# Fitting a minibinder to an Actinomycetota cell entry protein

The starting design is an 89-residue minibinder that lays its second helix across a cell entry protein from Actinomycetota. The target sequence may be just one domain of that protein.

Target: MADWNEHIIDEFRANGGTVTTAGFGRSLVLLHHRGARSGDERVTPLVALRPSGDIWLIAASKAGAPNNPAWFHNLVAHPDVTIETPDDGTIEVRAEVLEGEERDAAWARFTSASEGFREYQKKTSRVIPVVALHRQR

Starting design: MKKYLVRFTIENKTKDADEPVIADLSDESYTAEEIIEAFEEGVEKGKAILTVAFDEEDDADDFAQMFGNFFALDYDNVVFVEVEEIEVN

The predicted pose of the binder on its target:
Amino acid sequence: MADWNEHIIDEFRANGGTVTTAGFGRSLVLLHHRGARSGDERVTPLVALRPSGDIWLIAASKAGAPNNPAWFHNLVAHPDVTIETPDDGTIEVRAEVLEGEERDAAWARFTSASEGFREYQKKTSRVIPVVALHRQR
Amino acid sequence: MKKYLVRFTIENKTKDADEPVIADLSDESYTAEEIIEAFEEGVEKGKAILTVAFDEEDDADDFAQMFGNFFALDYDNVVFVEVEEIEVN
């Protein structure tokens, strides 16, 4: 049976990073992350904002659910990962969980981009983590 | 046997829908195409309540996060999601 995520990943890869399903366009990256315990690799499509040529931002919003998504915990455990990007291909990045004012400024980019992120924050008491993905050489 | 239900509500703010599209896709025989069709119909009609089932919690969590991605890009939609563990006989 085809998996929803597999469908999105297949479309991303087939169309050079463009995903017409649900109107995602070129907003996604494919995060390759490693299970914190298992070490098994997973690929998860995520919306990323790109504030500069060397930084992508991803938010552990999980639509306002009370717990952080598995990929967040995996990045804390294994921060040196790769992403597939629409414009720059597959690159190596290092994940930094943003804190304090940096986290708040990055979160404001998401809430400015979409009312939906504000609604997610209202739905949960957890501080939604924002992760910066720093392009490596 | 345990399953993980992802239930979500989509509301397209640019549409004035009276009744939601309701799709219970919790049967393991469903395809990705059927999920996509239900989702796109709900967005077109203006409201949807969709339920999808997974055998593994991580797959359900990834699916729930994917709808957060959709919501983040589409200024016109509001999406709410729940993940629930159930016992299936």

Along helix 2, binder Asp59 and Asp62 form salt bridges with target Arg42, while binder Phe63, Met66 and Phe70 cover a hydrophobic patch around target Trp4 and Phe24. Helix 1 also leans on Trp4, strand 3 meets target Met1, and strand 5 reaches target Lys123.

Every structure and outcome here is computed rather than measured, with each verdict resting on the score of a modeled interface. Each mutant is compared with the parent sequence, the best design so far.

## Strand 5 and the acidic end of helix 2

Q: What does F80M do in strand 5?

A: It scores level with the parent sequence and is not kept. Methionine rests against target Lys123 as phenylalanine does, so that contact seems not to need a ring.

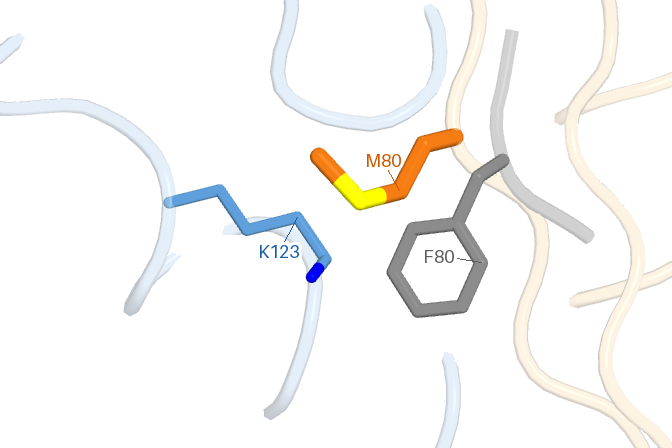
F80M beside target Lys123, with the old side chain gray, the new one orange and target residues blue. Dashes in these pictures mark polar contacts in a single prediction; the description keeps to bonds found in a majority of the models.

Q: How does a longer acid, D62E, fare in helix 2?

A: Predicted binding is about the same, and Asp62 stays. Glutamate keeps the salt bridge to target Arg42 and adds a hydrogen bond to target Asn5, while binder Ile35 loses contact with target Trp4.

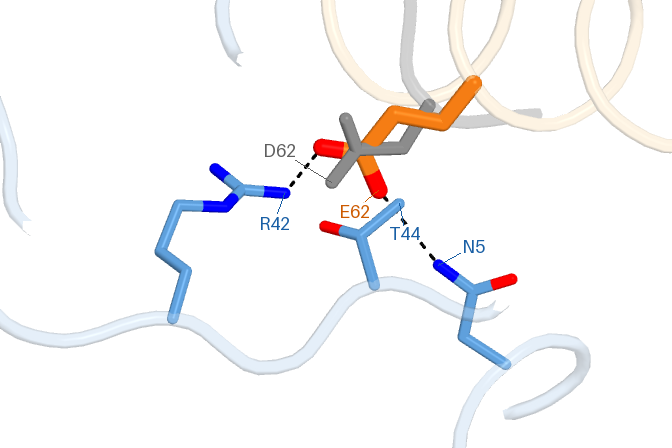
D62E with target Asn5, Arg42 and Thr44.

Q: What happens when D58G removes a nearby side chain?

A: The score hardly moves, so the parent sequence stands. Aspartate only grazes target Arg42 and Ala70, and glycine hydrogen-bonds to Arg42 through its backbone.

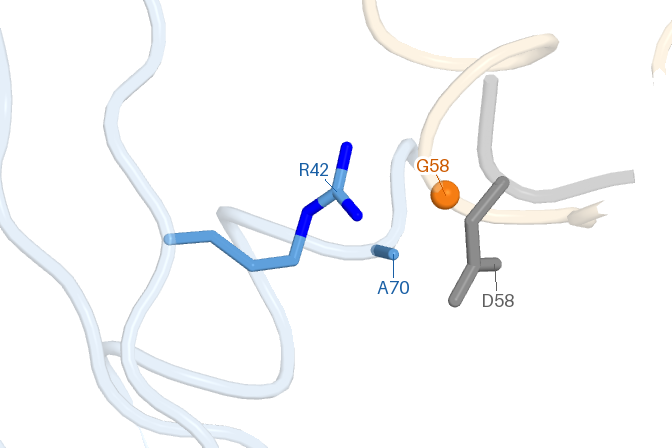
D58G with target Arg42 and Ala70.

## Along helix 2

Q: What comes of swapping an acid for an amide with D74Q?

A: The mutation is predicted to strengthen binding and is carried forward. Aspartate has no steady partner, whereas glutamine brushes target Ala22 and Gly23. Binder Asp58 also settles against target Arg42. A longer, neutral side chain may suit the uncharged loop around Gly23.

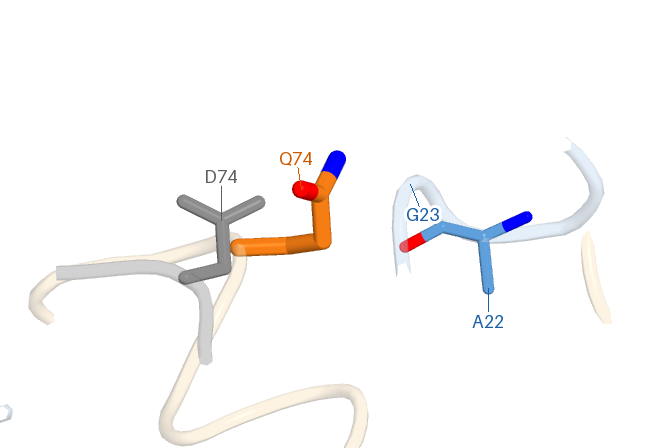
D74Q with target Ala22 and Gly23.

Q: How does an added charge, A64D, compare?

A: It scores below the parent sequence. Binder Ala64 sits against target Lys62, so an acid might look attractive, but the mutant cannot be placed reliably on the target. Crowding is possible, though there are no new contacts to confirm it.

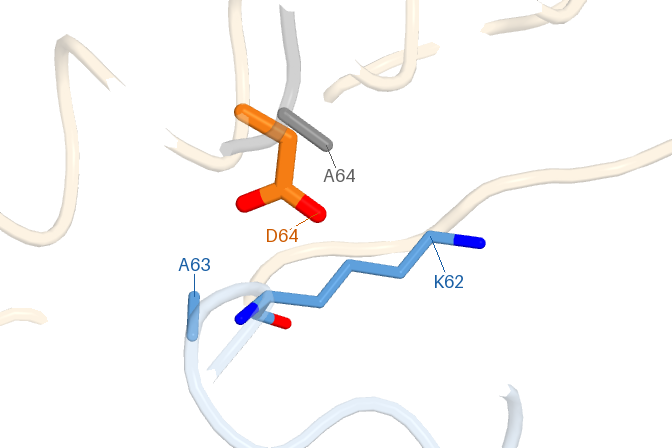
A64D with target Lys62 and Ala63.

Q: What does F71I, trading a ring for a branched chain, do?

A: It scores far above the parent sequence and is kept. Both residues only skim target Tyr120, so local contacts do not explain the gain. Elsewhere, binder Glu28 and Ala53 gain backbone hydrogen bonds to target Met1 and Ala2, respectively, and binder Lys3 replaces Phe54 against Met1. The binder may be seating differently against the target's N-terminal strand.

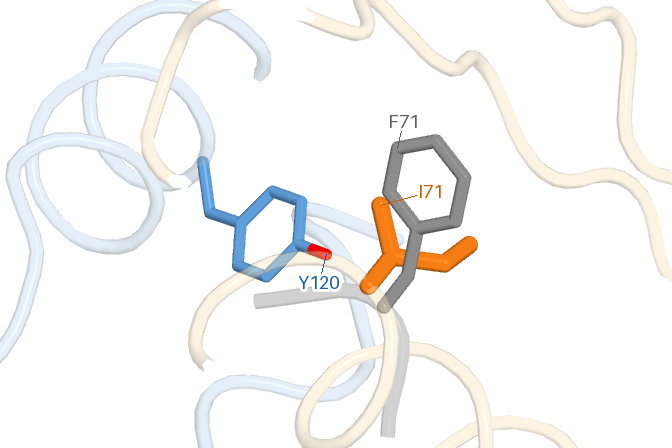
F71I with target Tyr120.

Q: And A72Y, one position along?

A: This is expected to reduce affinity sharply. Alanine nestles against target Gly116, Phe117 and Tyr120, with a backbone hydrogen bond to target Ser114. Tyrosine reaches target Glu119 but loses Phe117 and Ser114, and binder Glu28 loses its bond to target Met1. The ring is probably too large for this spot.

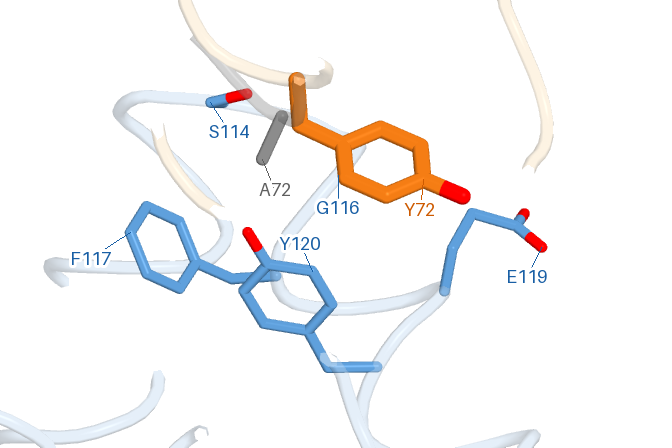
A72Y with target Ser114, Gly116, Phe117, Glu119 and Tyr120.

Q: What follows when D59S removes a charge?

A: The score is essentially unchanged, and Asp59 stays. Its salt bridge to target Arg42 gives way to faint contacts with Arg42 and target Asn5. Binder Asp62 may be partner enough for that arginine.

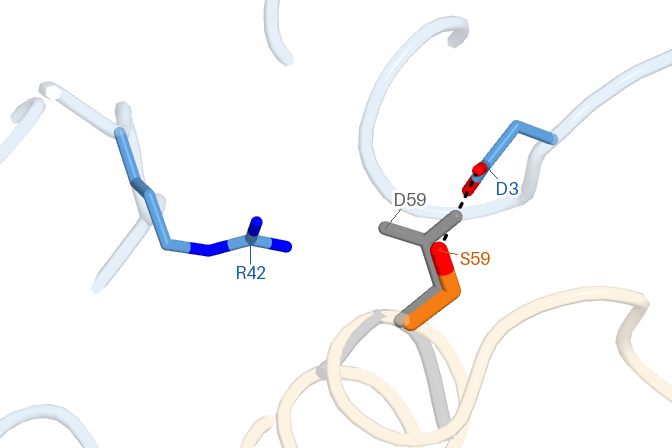
D59S with target Asp3 and Arg42.

## Facing the target's loops and Tyr120

Q: How do A53M and V83W fare together?

A: The pair is far inferior by the score. In strand 4, methionine loses alanine's backbone hydrogen bond to target Ala2. In strand 5, valine lies against target Ala63 and Ala65, while tryptophan meets target Lys62 instead. Added bulk may shift the binder, but neither mutation can be blamed alone.

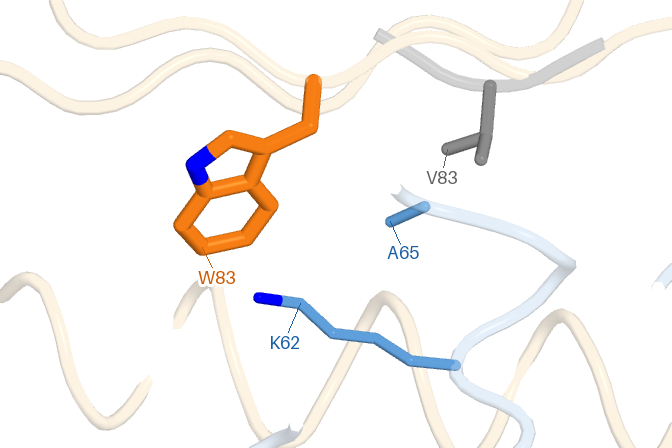
V83W with target Lys62 and Ala65, the old binder overlaid on the new pose.

Q: What does G68F do in the middle of helix 2?

A: It is predicted to weaken binding greatly. Glycine's backbone hydrogen-bonds to target Tyr120. Phenylalanine touches target Ala63, Phe117 and Tyr120 but loses that bond, and binder Asp61 lets go of target Pro69 and Ala70. Glycine probably permits a close approach that a ring prevents.

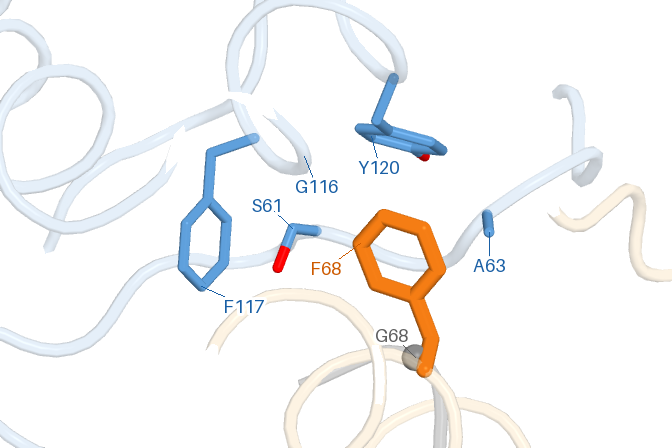
G68F with target Ser61, Ala63, Gly116, Phe117 and Tyr120.

Q: What is the effect of shortening an amide with Q74N?

A: The mutant scores below the parent sequence. Binder Gln74 now hydrogen-bonds to the backbone of target Gly23, while asparagine bonds to target Ala22 instead. Binder Asp76 and Asn77 lose target Glu115, and binder Met66 loses target Trp4. Reach seems to matter, since both shorter residues tried here trail glutamine.

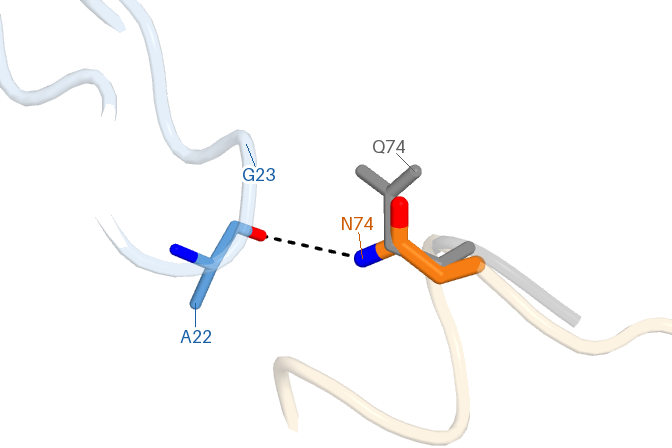
Q74N with target Ala22 and Gly23.

## The target's N-terminus and hydrophobic patch

Q: How does K3R compare in strand 1?

A: It ties with the parent sequence and is set aside. Either long, basic side chain lies against target Met1.

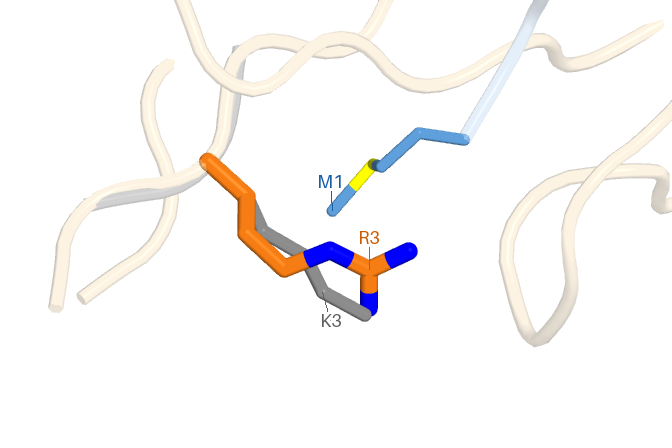
K3R with target Met1.

Q: What about adding a hydroxyl with F70Y?

A: Expected affinity stays about the same, and Phe70 remains. Both rings cover target Ala22 and Phe24. A new hydrogen bond from binder Gln65 to target Trp71 brings no evident benefit.

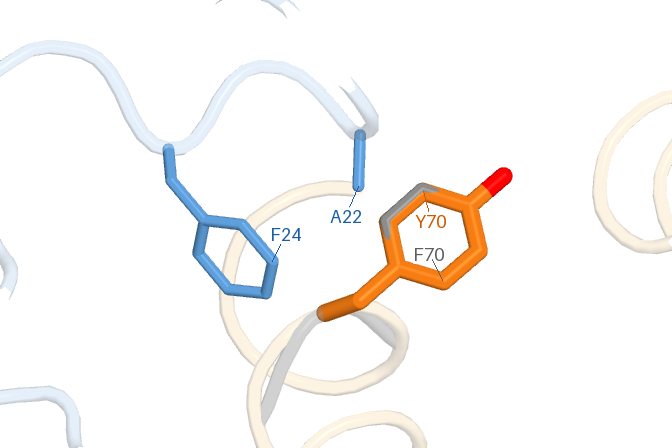
F70Y with target Ala22 and Phe24.

Q: What does a larger ring, Y30W, do in strand 3?

A: It is inferior by the score. Tyrosine's backbone pairs with those of target Met1 and Asp3, whereas tryptophan merely brushes target Ala2. Binder Ala53 also loses its bond to Ala2, suggesting that the bigger ring disturbs the strand pairing.

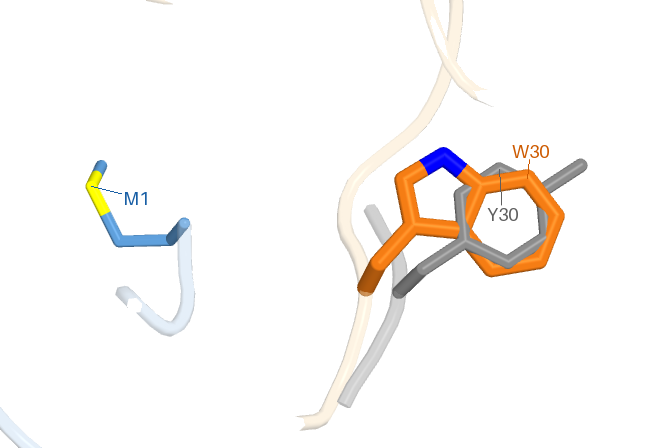
Y30W with target Met1.

## Around target Trp4 and Tyr120

Q: What happens when M66S and F80V come together?

A: They are expected to enhance affinity, and both join the parent sequence. Methionine's nonpolar contacts with target Trp4, Phe24, Leu28 and Pro45 give way to a serine hydrogen bond with Trp4. Valine rests on target Tyr120, whereas phenylalanine meets target Lys123. Binder Ile35 also gains target Ala2 and Trp4, and binder Phe8 gains target Ala63. Smaller side chains may allow a closer fit, but the credit cannot be divided.

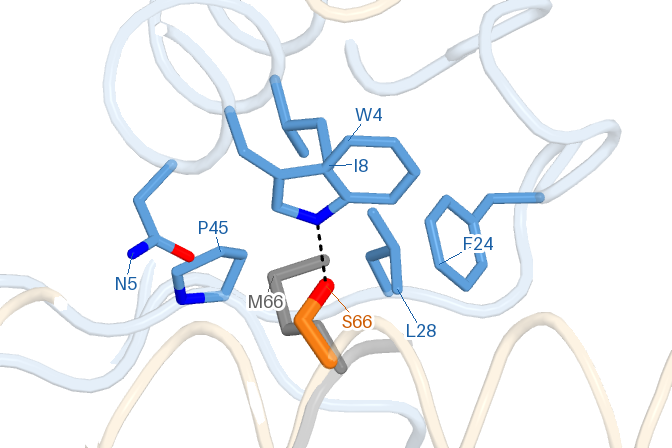
M66S with target Trp4, Asn5, Ile8, Phe24, Leu28 and Pro45.

Q: How does S29L combined with F67E fare?

A: It scores far below the parent sequence, and its placement on the target is uncertain. Before the change, binder Ser29 hydrogen-bonds to the backbone of target Met1, and binder Phe67 leans on target Trp4. Losing the hydroxyl, putting a charge in a hydrophobic patch, or both could be responsible.

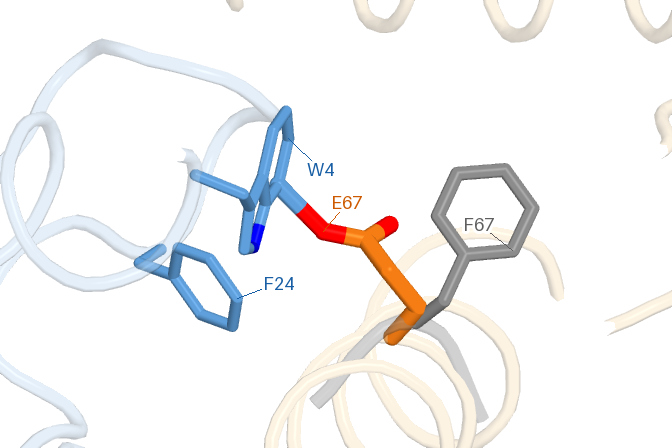
F67E with target Trp4 and Phe24.

Q: What do E56D and V80I do as a pair?

A: Predicted binding is little changed, and neither is kept. Binder Glu56 has no steady partner, while aspartate forms a salt bridge with target Arg42. Isoleucine keeps target Tyr120 and adds packing and a backbone hydrogen bond with target Lys123. The extra contacts do not translate into a better score.

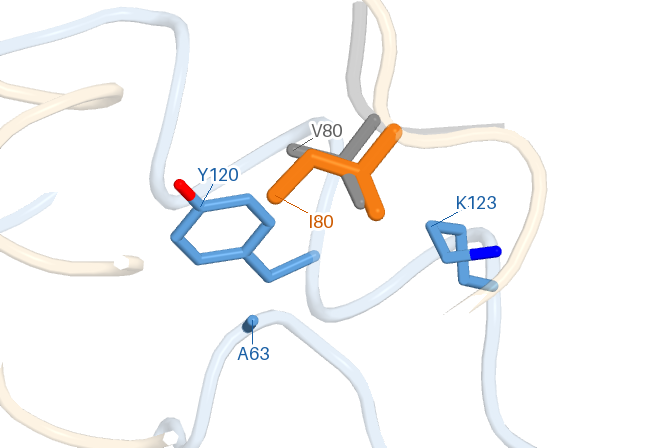
V80I with target Ala63, Tyr120 and Lys123.

## The whole interface

The best design carries M66S, F71I, D74Q and F80V. It scores far above the start, and its interface is modeled with confidence.

Final design: MKKYLVRFTIENKTKDADEPVIADLSDESYTAEEIIEAFEEGVEKGKAILTVAFDEEDDADDFAQSFGNFIALQYDNVVVVEVEEIEVN

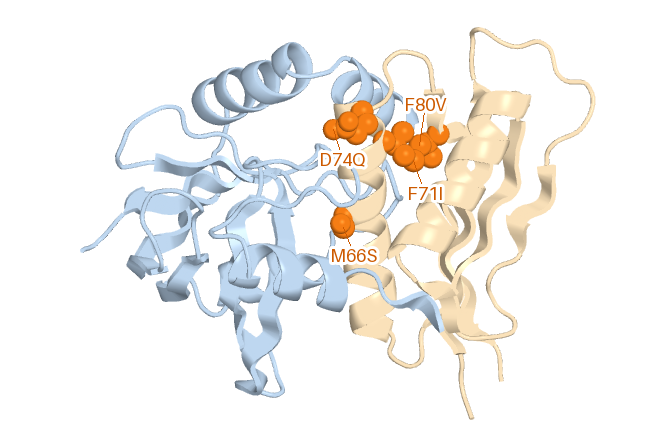
The final complex, with the target pale blue, the binder pale orange and side chains that differ from the start as orange spheres.

The predictions favor a binder that pairs backbone to backbone with target Met1 through Asp3, here using Glu28, Tyr30, Ala32 and Ala53, and surrounds target Trp4 with nonpolar Ile35, Ile36, Phe63 and Phe67. Along binder helix 2, they favor small Gly68 and Ala72 facing target Tyr120, isoleucine over phenylalanine at 71, and a glutamine at 74 that reaches target Gly23. Binder Ser66 and Val80 are supported as a pair.

The binder's acids near target Arg42 tolerate individual changes, and its positions 3 and 70 accept similar side chains. The predictions argue against large rings at binder positions 68 and 72, tryptophan at 30, aspartate at 64, and the combinations A53M with V83W and S29L with F67E.